# A nanobody against an XRE-family regulator, change by change

The target is a transcriptional regulator with an XRE-family HTH domain, and the binder is a nanobody. Residues are numbered sequentially along each chain shown.

Target sequence: MTPLGERIRELRRERGVSQKDMAASIGVSAAYLSALEHGHRGVPTWAMIQKIIGYFNVIWDDAEELQKLAEGSHPRVVVDTAGLSAAATELANLMAEAIDELNDAELSALNAQVREAIARKKRR

Starting nanobody: EVQLVESGGGLVQAGESLRLSCAASGSIFTFLFMGWYRQPPGKQREGVAAITSQGYRGYAESVKGRFAISKANAKNTVYLQMNSLRPEDTAVYYCKVFTRGGSYWGQGTQVTVSS

Backbone model:
Amino acid sequence: MTPLGERIRELRRERGVSQKDMAASIGVSAAYLSALEHGHRGVPTWAMIQKIIGYFNVIWDDAEELQKLAEGSHPRVVVDTAGLSAAATELANLMAEAIDELNDAELSALNAQVREAIARKKRR
Amino acid sequence: EVQLVESGGGLVQAGESLRLSCAASGSIFTFLFMGWYRQPPGKQREGVAAITSQGYRGYAESVKGRFAISKANAKNTVYLQMNSLRPEDTAVYYCKVFTRGGSYWGQGTQVTVSS
Repeated sequence: MTPLGERIRELRRERGVSQKDMAASIGVSAAYLSALEHGHRGVPTWAMIQKIIGYFNVIWDDAEELQKLAEGSHPRVVVDTAGLSAAATELANLMAEAIDELNDAELSALNAQVREAIARKKRR
Repeated sequence: EVQLVESGGGLVQAGESLRLSCAASGSIFTFLFMGWYRQPPGKQREGVAAITSQGYRGYAESVKGRFAISKANAKNTVYLQMNSLRPEDTAVYYCKVFTRGGSYWGQGTQVTVSS
């Protein structure tokens, strides 16, 4: 499951719309939409995100949220630590090994720590 | 930095129309979507209408059928046609643009609708 997929499912449920009906309305296969919601596809194109925005009539904070979620919804991420510090390599390998063992509260706390650290620093 | 310039606000009577425009400055500017928020007197800012770069549109329920948003891509300009205005449409109207580099707000234009 990706953040984008979860949000699309929530929007469908709020409106009482099936995957089949949504897929037909935005011109995609039901298989594509199902794969997108379950995190089995990569980030949709901006063209596709616009169709979803138009379908749900979400154009303010919700539209901005959808695009930001798409940017954070790559289900397969590679962290290349070649040329980085030993601490960076250790962190990347620890996360890869342990990430499926952490619960949502633990993951959210780690996400917050990383975001706070980034906010404190000037990085390219 | 993106600068947004709103125009077209003013004082009108109920039932009349206004057309707001919002021009975004920037030689390489490409928006993802642009739109309008409004802040009625003593109330929270609320979304009114927006349009995506490919022309998909959305409206608040309170303005559907009365307001129409459009864009002129060559000018990086968005228009809000406001028809059948009501006193409750009185607000400061703010243009907003969402880009890959962030969101930007205009300074606002006053729309006042008297009964």

Both the structures and the binding outcomes below are computed from model-built interfaces; none of them has been measured.

## The far end of CDR2

The first variant is G58D/T99A. G58, late in CDR2, sits loosely near target residues N57 and I59. T99, in CDR3, has no lasting contact with the target. The changes put a negative charge at 58 and trim the side chain at 99. This variant is expected to be a weaker binder than the starting design, which stays the current lead. The model offers no pose it can trust, so new contacts cannot be read, and the old ones were too slight to explain the drop.

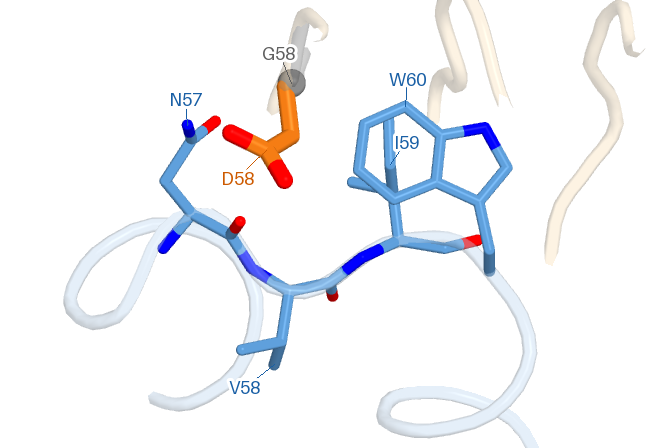
G58D laid onto the earlier design's pose, with target residues N57, V58, I59 and W60; the old side chain is gray, the new one orange and the target blue. Throughout, dashed lines are the polar contacts of just the one model drawn; only those that persist from model to model count as bonds in the text.

Next comes F29S/T30S/S53F. In CDR1, F29 and T30 make no steady contact with the target. S53, in CDR2, does more: it hydrogen-bonds target residues W46 and Q50, and its backbone also bonds Q50. The variant is a poorer predicted binder, and the lead is unchanged. Its pose is again unreliable. One likely cost is at 53, since phenylalanine's side chain cannot form hydrogen bonds as serine's does, but the three changes are not separated.

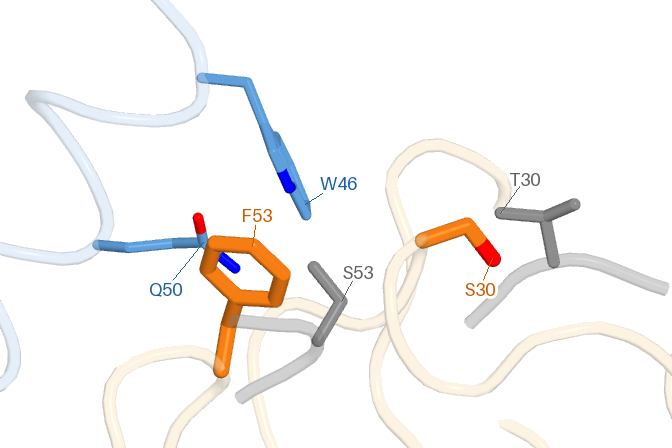
S53F and T30S, with target residues W46 and Q50.

The third variant, A50E/Y56N/R57Y, stays within CDR2. A50 rests against target I59, Y56 lies across target Q50, K51 and G54, and R57 only grazes target N57. Predicted affinity decreases, so the lead holds its place. The model cannot settle on a placement for this variant. A plausible reason is that glutamate brings a charge to a spot where small, greasy alanine met greasy isoleucine, though losing the broad Y56 ring may matter too.

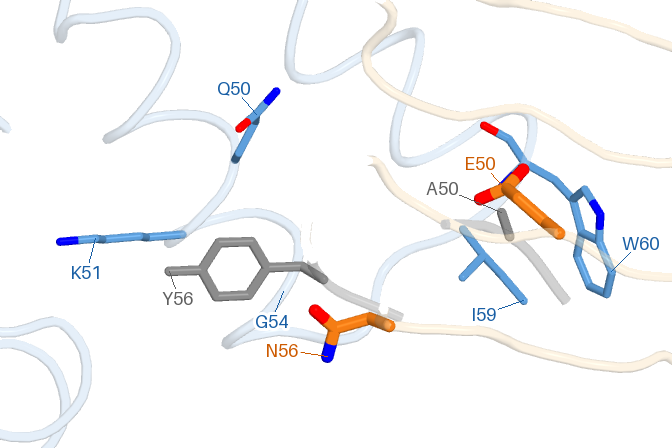
A50E and Y56N, with target residues Q50, K51, G54, I59 and W60.

## The greasy pair in CDR1

L32I/R57H tests a subtle change. L32, in CDR1, sits against target W46 and Q67, while R57 has its loose brush with target N57. Leucine and isoleucine are equally greasy and differ only in where they branch; histidine is smaller than arginine and usually less charged. By the model, this variant is less likely to bind, and it is not carried forward. With no dependable pose, the contacts do not say why. A different fit at 32 is possible.

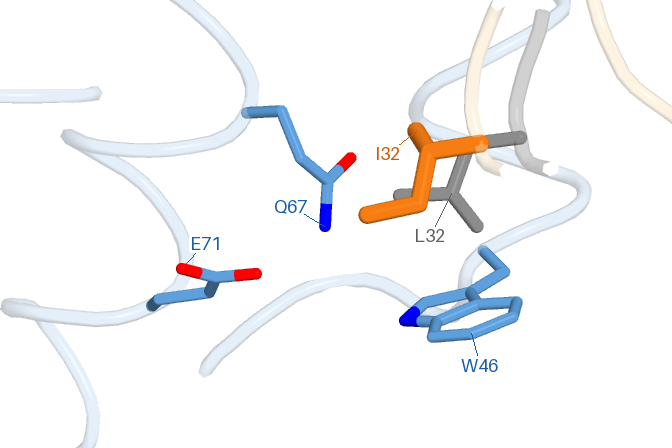
L32I, with target residues W46, Q67 and E71.

F33Y/G58A/R100E moves one residue along. F33 lies against target A63 and E64, G58 sits near target N57 and I59, and R100, in CDR3, hovers by target W46, Q67 and E71. The changes add a hydroxyl at 33, a methyl at 58, and reverse the charge at 100. The result is a weaker predicted binder, and the lead stays. No trustworthy interface emerges. The charge reversal is a reasonable suspect, because glutamate would be repelled by the target's acidic E71.

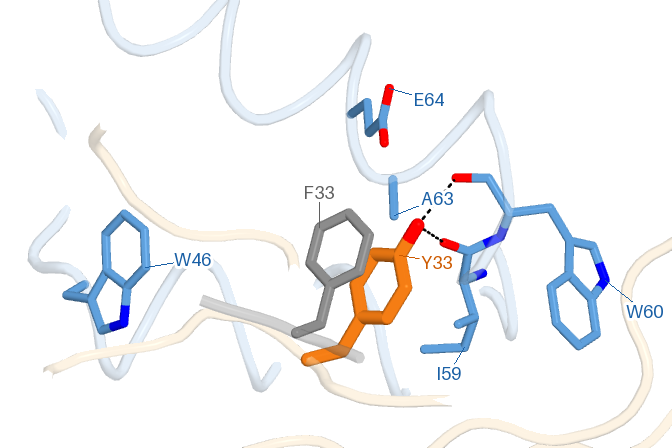
F33Y, with target residues W46, I59, W60, A63 and E64.

F33W/Y56E/Y59D returns to the same phenylalanine with a larger ring. Of the two CDR2 tyrosines, Y56 covers target Q50, K51 and G54, while Y59 loosely approaches target N57 and I59. Both become acidic. Once more the model expects weaker binding and gives no firm pose, so the lead is kept. Swapping two aromatic rings for charged side chains probably removes greasy surface, but tryptophan's extra bulk could contribute as well.

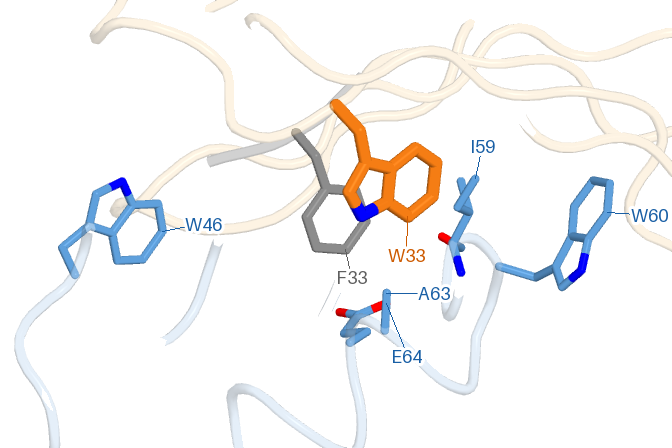
F33W, with target residues W46, I59, W60, A63 and E64.

## CDR3 against the target's helices

Y59M/R100V replaces two loosely placed residues: Y59, near target N57 and I59, and R100, near target W46, Q67 and E71. Methionine is greasy but not aromatic, and valine is short and uncharged. This is a poorer predicted binder, and the lead remains. The pose is uncertain here too. Valine gives up a positive charge close to acidic E71, which may be part of the loss.

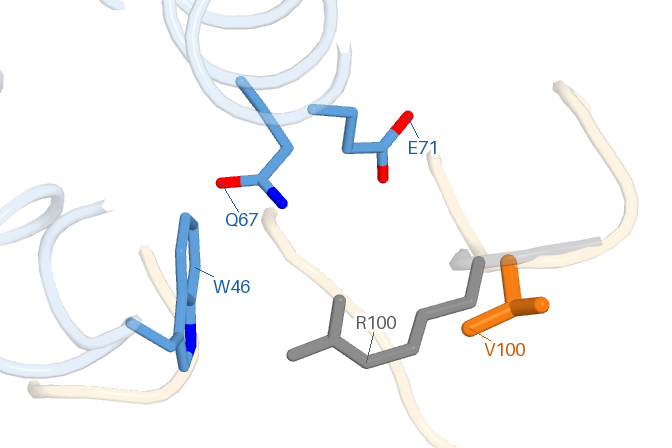
R100V laid onto the earlier design's pose, with target residues W46, Q67 and E71.

S53F/G58D/F98Q brings back two changes seen earlier and adds a third. S53 makes its hydrogen bonds to target W46 and Q50, G58 sits near target N57 and I59, and F98, in CDR3, presses on target E64, Q67 and K68. This variant is expected to be a far stronger binder and becomes the current lead.

The whole pose shifts. F53 now only skims target Q50, D58 rests on target I59 and W60 and hydrogen-bonds W60, and Q98 touches E64 while hydrogen-bonding Q67. In CDR1, T30 gains a hydrogen bond to W46, the backbone of F31 bonds Q50, and L32 reaches Q50. In exchange, Y37 loses its bond to target D61 and T52 its contacts with Q50. Polar side chains at 58 and 98 probably suit their new polar partners, but the three changes came together, so none can claim the gain.

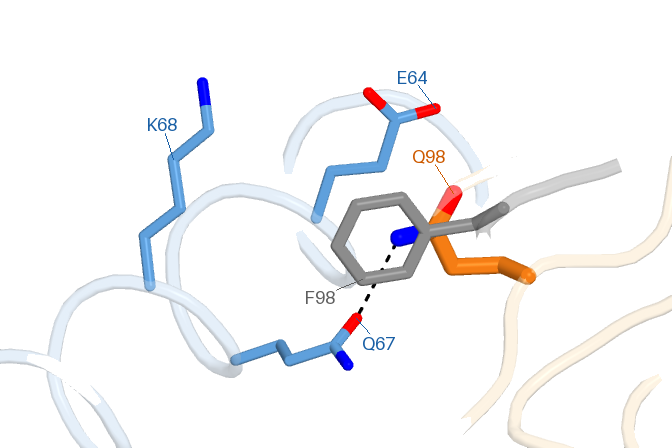
F98Q, with target residues E64, Q67 and K68.

## The tip of CDR1 and its CDR3 neighbors

T30S/F31Y/R100P is tried on the new lead. T30 hydrogen-bonds target W46 and lies against Q50, the backbone of F31 bonds Q50, and R100 now rests on W46. Predicted affinity decreases sharply, and the lead stays. Yet the contacts hardly move: S30 keeps its hydrogen bond but leans on W46 instead of Q50, Y31 keeps its backbone bond, and P100 still touches W46. Proline is rigid and uncharged, which may disturb CDR3 in a way these contacts do not show.

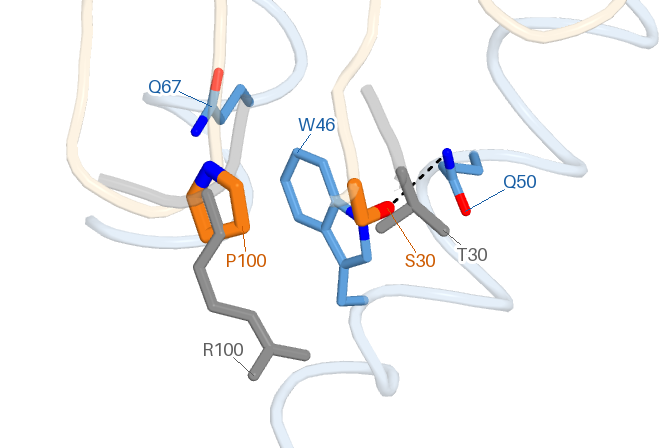
T30S and R100P, with target residues W46, Q50 and Q67.

Y56F/T99I makes two positions greasier. In the lead's pose, Y56 sits on target N57 and I59; T99 touches W46, and its backbone bonds Q67. The variant is less likely to bind, by the model, so it is set aside. F56 keeps both of its neighbors. I99 keeps the backbone bond but leaves W46, Q54 loses touch with target G54, and the backbone of G101 picks up a bond to E71. Losing the tyrosine hydroxyl or adding bulk at 99 could be to blame; the pair does not tell us which.

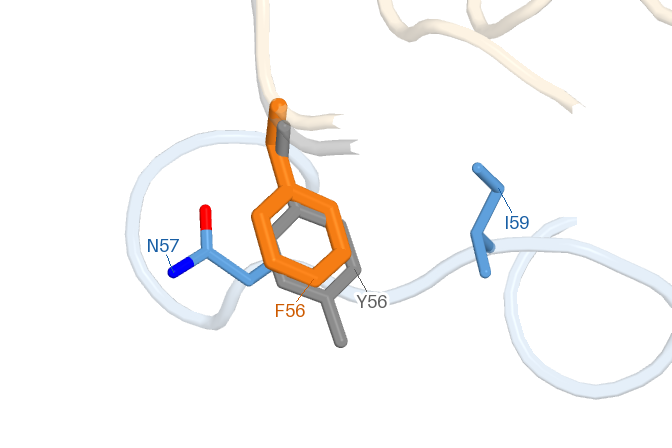
Y56F, with target residues N57 and I59.

T30S/R100P repeats an earlier combination but leaves F31 alone. T30 again starts with its W46 hydrogen bond and Q50 contact, and R100 with its place on W46. The variant is a weaker predicted binder, though the fall is smaller than when F31Y was included. The lead does not change. S30 and P100 make the same contacts as before, so the drop does not depend on F31Y, and the stiff proline remains a suspect.

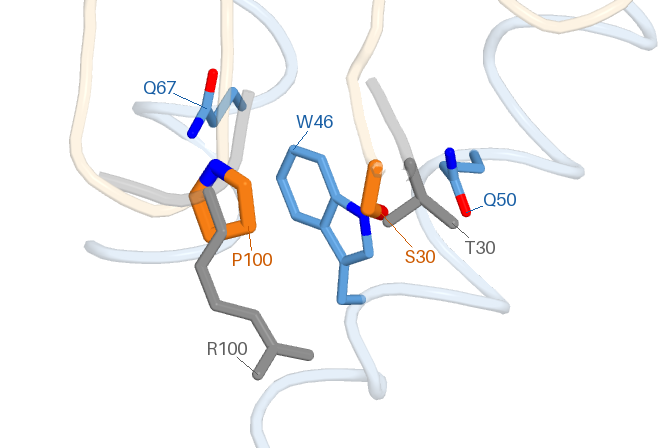
T30S and R100P, with target residues W46, Q50 and Q67.

F31Y/T99A pairs an added hydroxyl in CDR1 with a trimmed side chain in CDR3. F31 meets target Q50 through its backbone; T99 touches W46 and bonds Q67 through its backbone. Predicted affinity is about level with the lead, which is retained. Both backbone bonds survive, while the contact between residue 99 and W46 disappears. Because backbone bonds do not rely on the side chain, it makes sense that these swaps cost little.

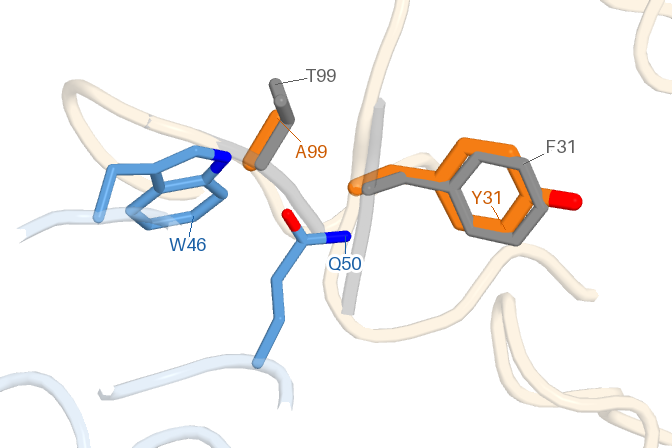
T99A and F31Y, with target residues W46 and Q50.

## The turn of CDR2

F31Y/Q54N keeps the tyrosine and shortens a CDR2 side chain. F31 contributes its backbone bond to target Q50. Q54 uses its side chain to hydrogen-bond the backbone of target Q50, and it also touches target G54. The variant is a better predicted binder and becomes the current lead.

Y31 keeps its bond. N54 now reaches the backbone of target G54, F53 settles against target Q50 and I53, and T30 gains contact with W46. Asparagine has the same amide as glutamine on a shorter arm, which may let this turn sit closer. F31Y made little difference alongside T99A, which points toward Q54N without proving it.

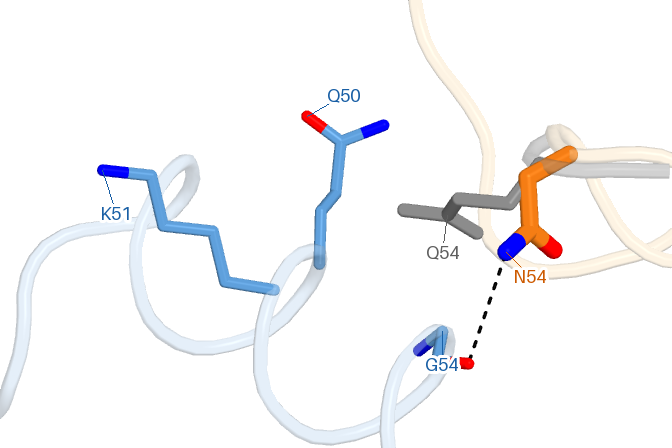
Q54N, with target residues Q50, K51 and G54.

## CDR1 and CDR3 together

T30S/T99A trims two side chains. T30 hydrogen-bonds target W46 and lies against W46 and Q50, while T99 holds Q67 through its backbone. This variant is expected to bind about as well as the lead, which stays. S30 keeps only the hydrogen bond, and A99 keeps its backbone bond. Elsewhere L32 gains target I49, and R100 loses a backbone bond to Q67. Serine retains threonine's hydroxyl, a likely reason that so little changes.

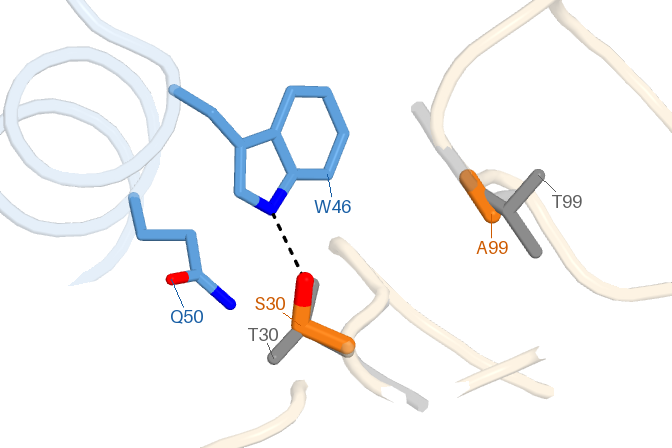
T30S and T99A, with target residues W46 and Q50.

T30G/Y31L/F33M strips more from CDR1. T30 has its W46 bond and its contacts with W46 and Q50, Y31 its backbone bond to Q50, and F33 now covers target I59, W60, A63 and E64. The model predicts weaker binding, and the lead is kept. G30 only brushes W46 and Q50, L31 keeps the backbone bond, and M33 holds I59 and W60 but drops A63 and E64. L32 also loses Q50 and Q67, and T52 loses I59, although K96 and Q98 gain contacts with W60. Glycine has no side chain to replace threonine's contacts, a probable part of the cost.

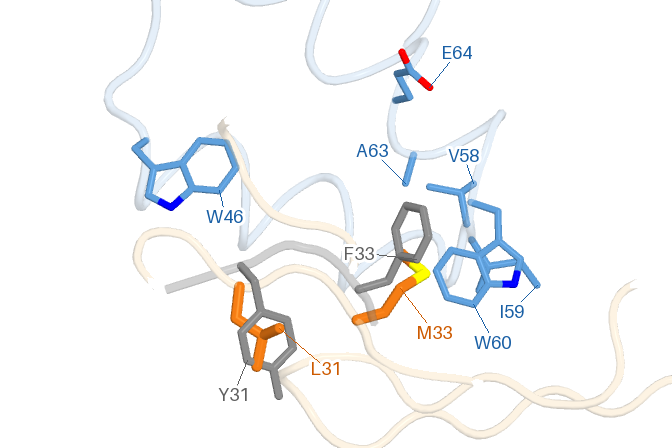
F33M and Y31L, with target residues W46, V58, I59, W60, A63 and E64.

K96L/T99D/R100I changes the charge of CDR3. K96 forms a salt bridge with target E64, T99 holds Q67 through its backbone, and R100 lies on W46 with a backbone bond to Q67. The variant is a much poorer predicted binder, and the lead stands. No reliable pose remains. Two positive charges are gone and a negative one has arrived beside a target surface that includes E64 and E71, so lost attraction is a sensible explanation.

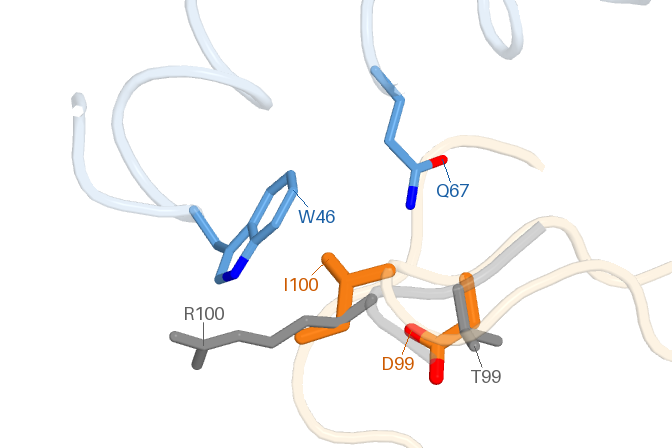
R100I and T99D, with target residues W46 and Q67.

F29S/T99A replaces a greasy CDR1 residue that has no steady contact, along with T99, which still bonds Q67 through its backbone. It is more likely to bind, by the model, and becomes the current lead.

The backbone of S29 now bonds target Q50. T30 exchanges its side-chain bond and contact with W46 for backbone bonds to W46 and Q50. A99 keeps its backbone bond, L32 gains I49, and R100 loses its backbone bond to Q67. Small serine may let CDR1 come closer. T99A was roughly neutral in two earlier pairs, so F29S is the likelier source of the gain, though it was never tested alone.

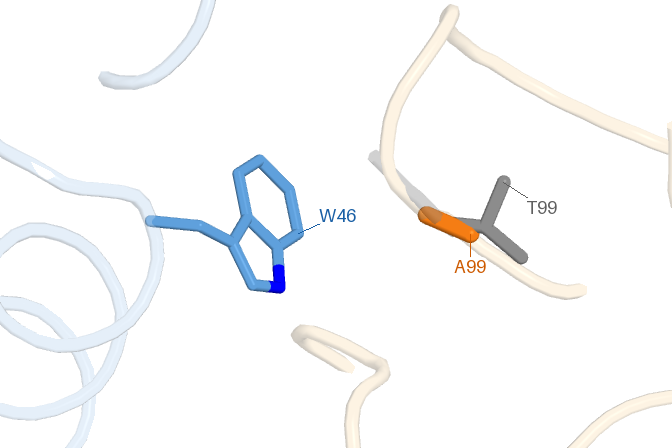
T99A, with target residue W46.

## Bulk across the three loops

T30L/T52I/Q98H touches every loop. The backbone of T30 bonds target W46 and Q50, T52 lies against I59, and Q98 touches E64 and hydrogen-bonds Q67. Predicted affinity falls steeply, and the lead is unchanged. L30 keeps only the W46 bond, and A99 loses its backbone bond to Q67. I52 and H98 preserve their contacts, and N54 gains a hydrogen bond to target N57. Bulky, greasy leucine may fit CDR1 badly, but the lost contacts look small beside so large a drop.

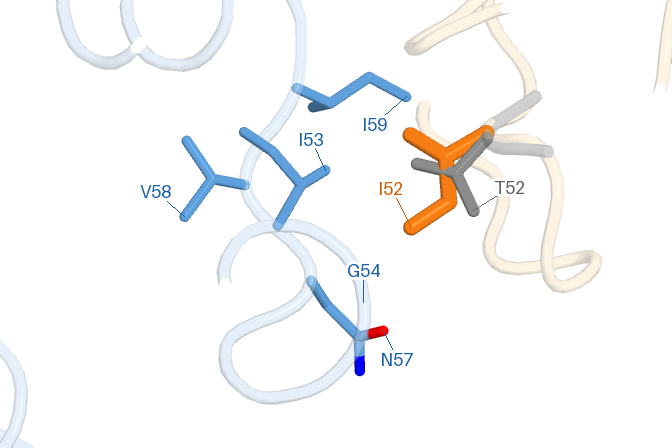
T52I, with target residues I53, G54, N57, V58 and I59.

S29R/Y56R/G101Y puts large side chains at three sites. The backbone of S29 bonds target Q50, Y56 sits on N57 and I59, and G101 lies loosely near Q67 and E71. This is expected to be a far weaker binder, so the lead remains. R29 has no steady contact, T30 loses both backbone bonds while touching W46, and L32 lets go of I49. R56 hydrogen-bonds N57 but leaves I59, and Y101 just grazes Q67. Arginine's bulk and charge at 29 probably upset CDR1, though the other changes may share the blame.

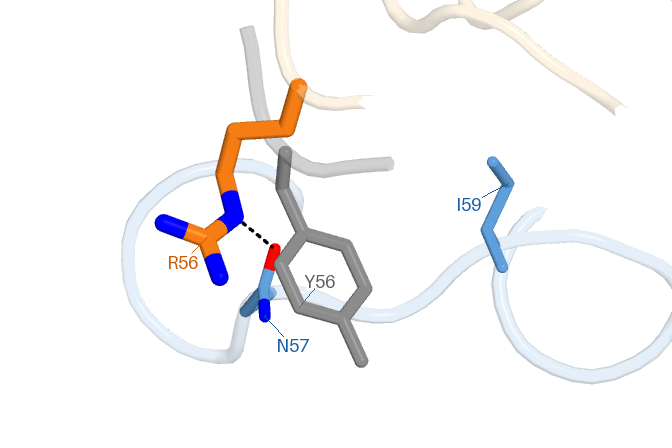
Y56R, with target residues N57 and I59.

The best design overall is therefore the one that gained F29S/T99A. It carries F29S, F31Y, S53F, Q54N, G58D, F98Q and T99A, and it is predicted to bind far better than the start.

Best design: EVQLVESGGGLVQAGESLRLSCAASGSISTYLFMGWYRQPPGKQREGVAAITFNGYRDYAESVKGRFAISKANAKNTVYLQMNSLRPEDTAVYYCKVQARGGSYWGQGTQVTVSS

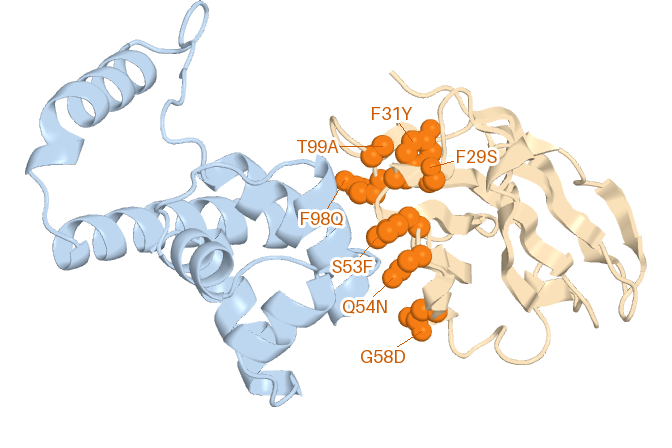
The whole final complex, target pale blue and binder pale orange, with the side chains that differ from the start as orange spheres.

## What this target wants from a binder

The predictions favor a CDR1 that lies close to target W46 and Q50. That goes with a small residue at 29, threonine at 30 (serine is tolerated) and tyrosine or phenylalanine at 31, where the backbone makes the contact. L32 and F33 supply the greasy core, reaching target I49, I53, I59 and W60. Every replacement tried at either position came in a losing variant, though never alone.

In CDR2, they favor small A50 beside I59, phenylalanine at 53, a short amide at 54, tyrosine at 56 and aspartate at 58, near W60. The choices at 53 and 58 depend on the pose: both appeared in losing variants before they appeared together with F98Q.

In CDR3, K96 answers the acidic E64, Q98 suits E64 and Q67, and a small residue at 99 leaves the backbone bond to Q67 possible. Keeping R100 is the safer choice, since proline, valine, glutamate and isoleucine all came in losing variants.

What to avoid, with the doubt that grouped changes leave, is acidic or greasy replacements for CDR3's positive charges, bulk at 29 or 99, and the loss of the aromatic ring at 56.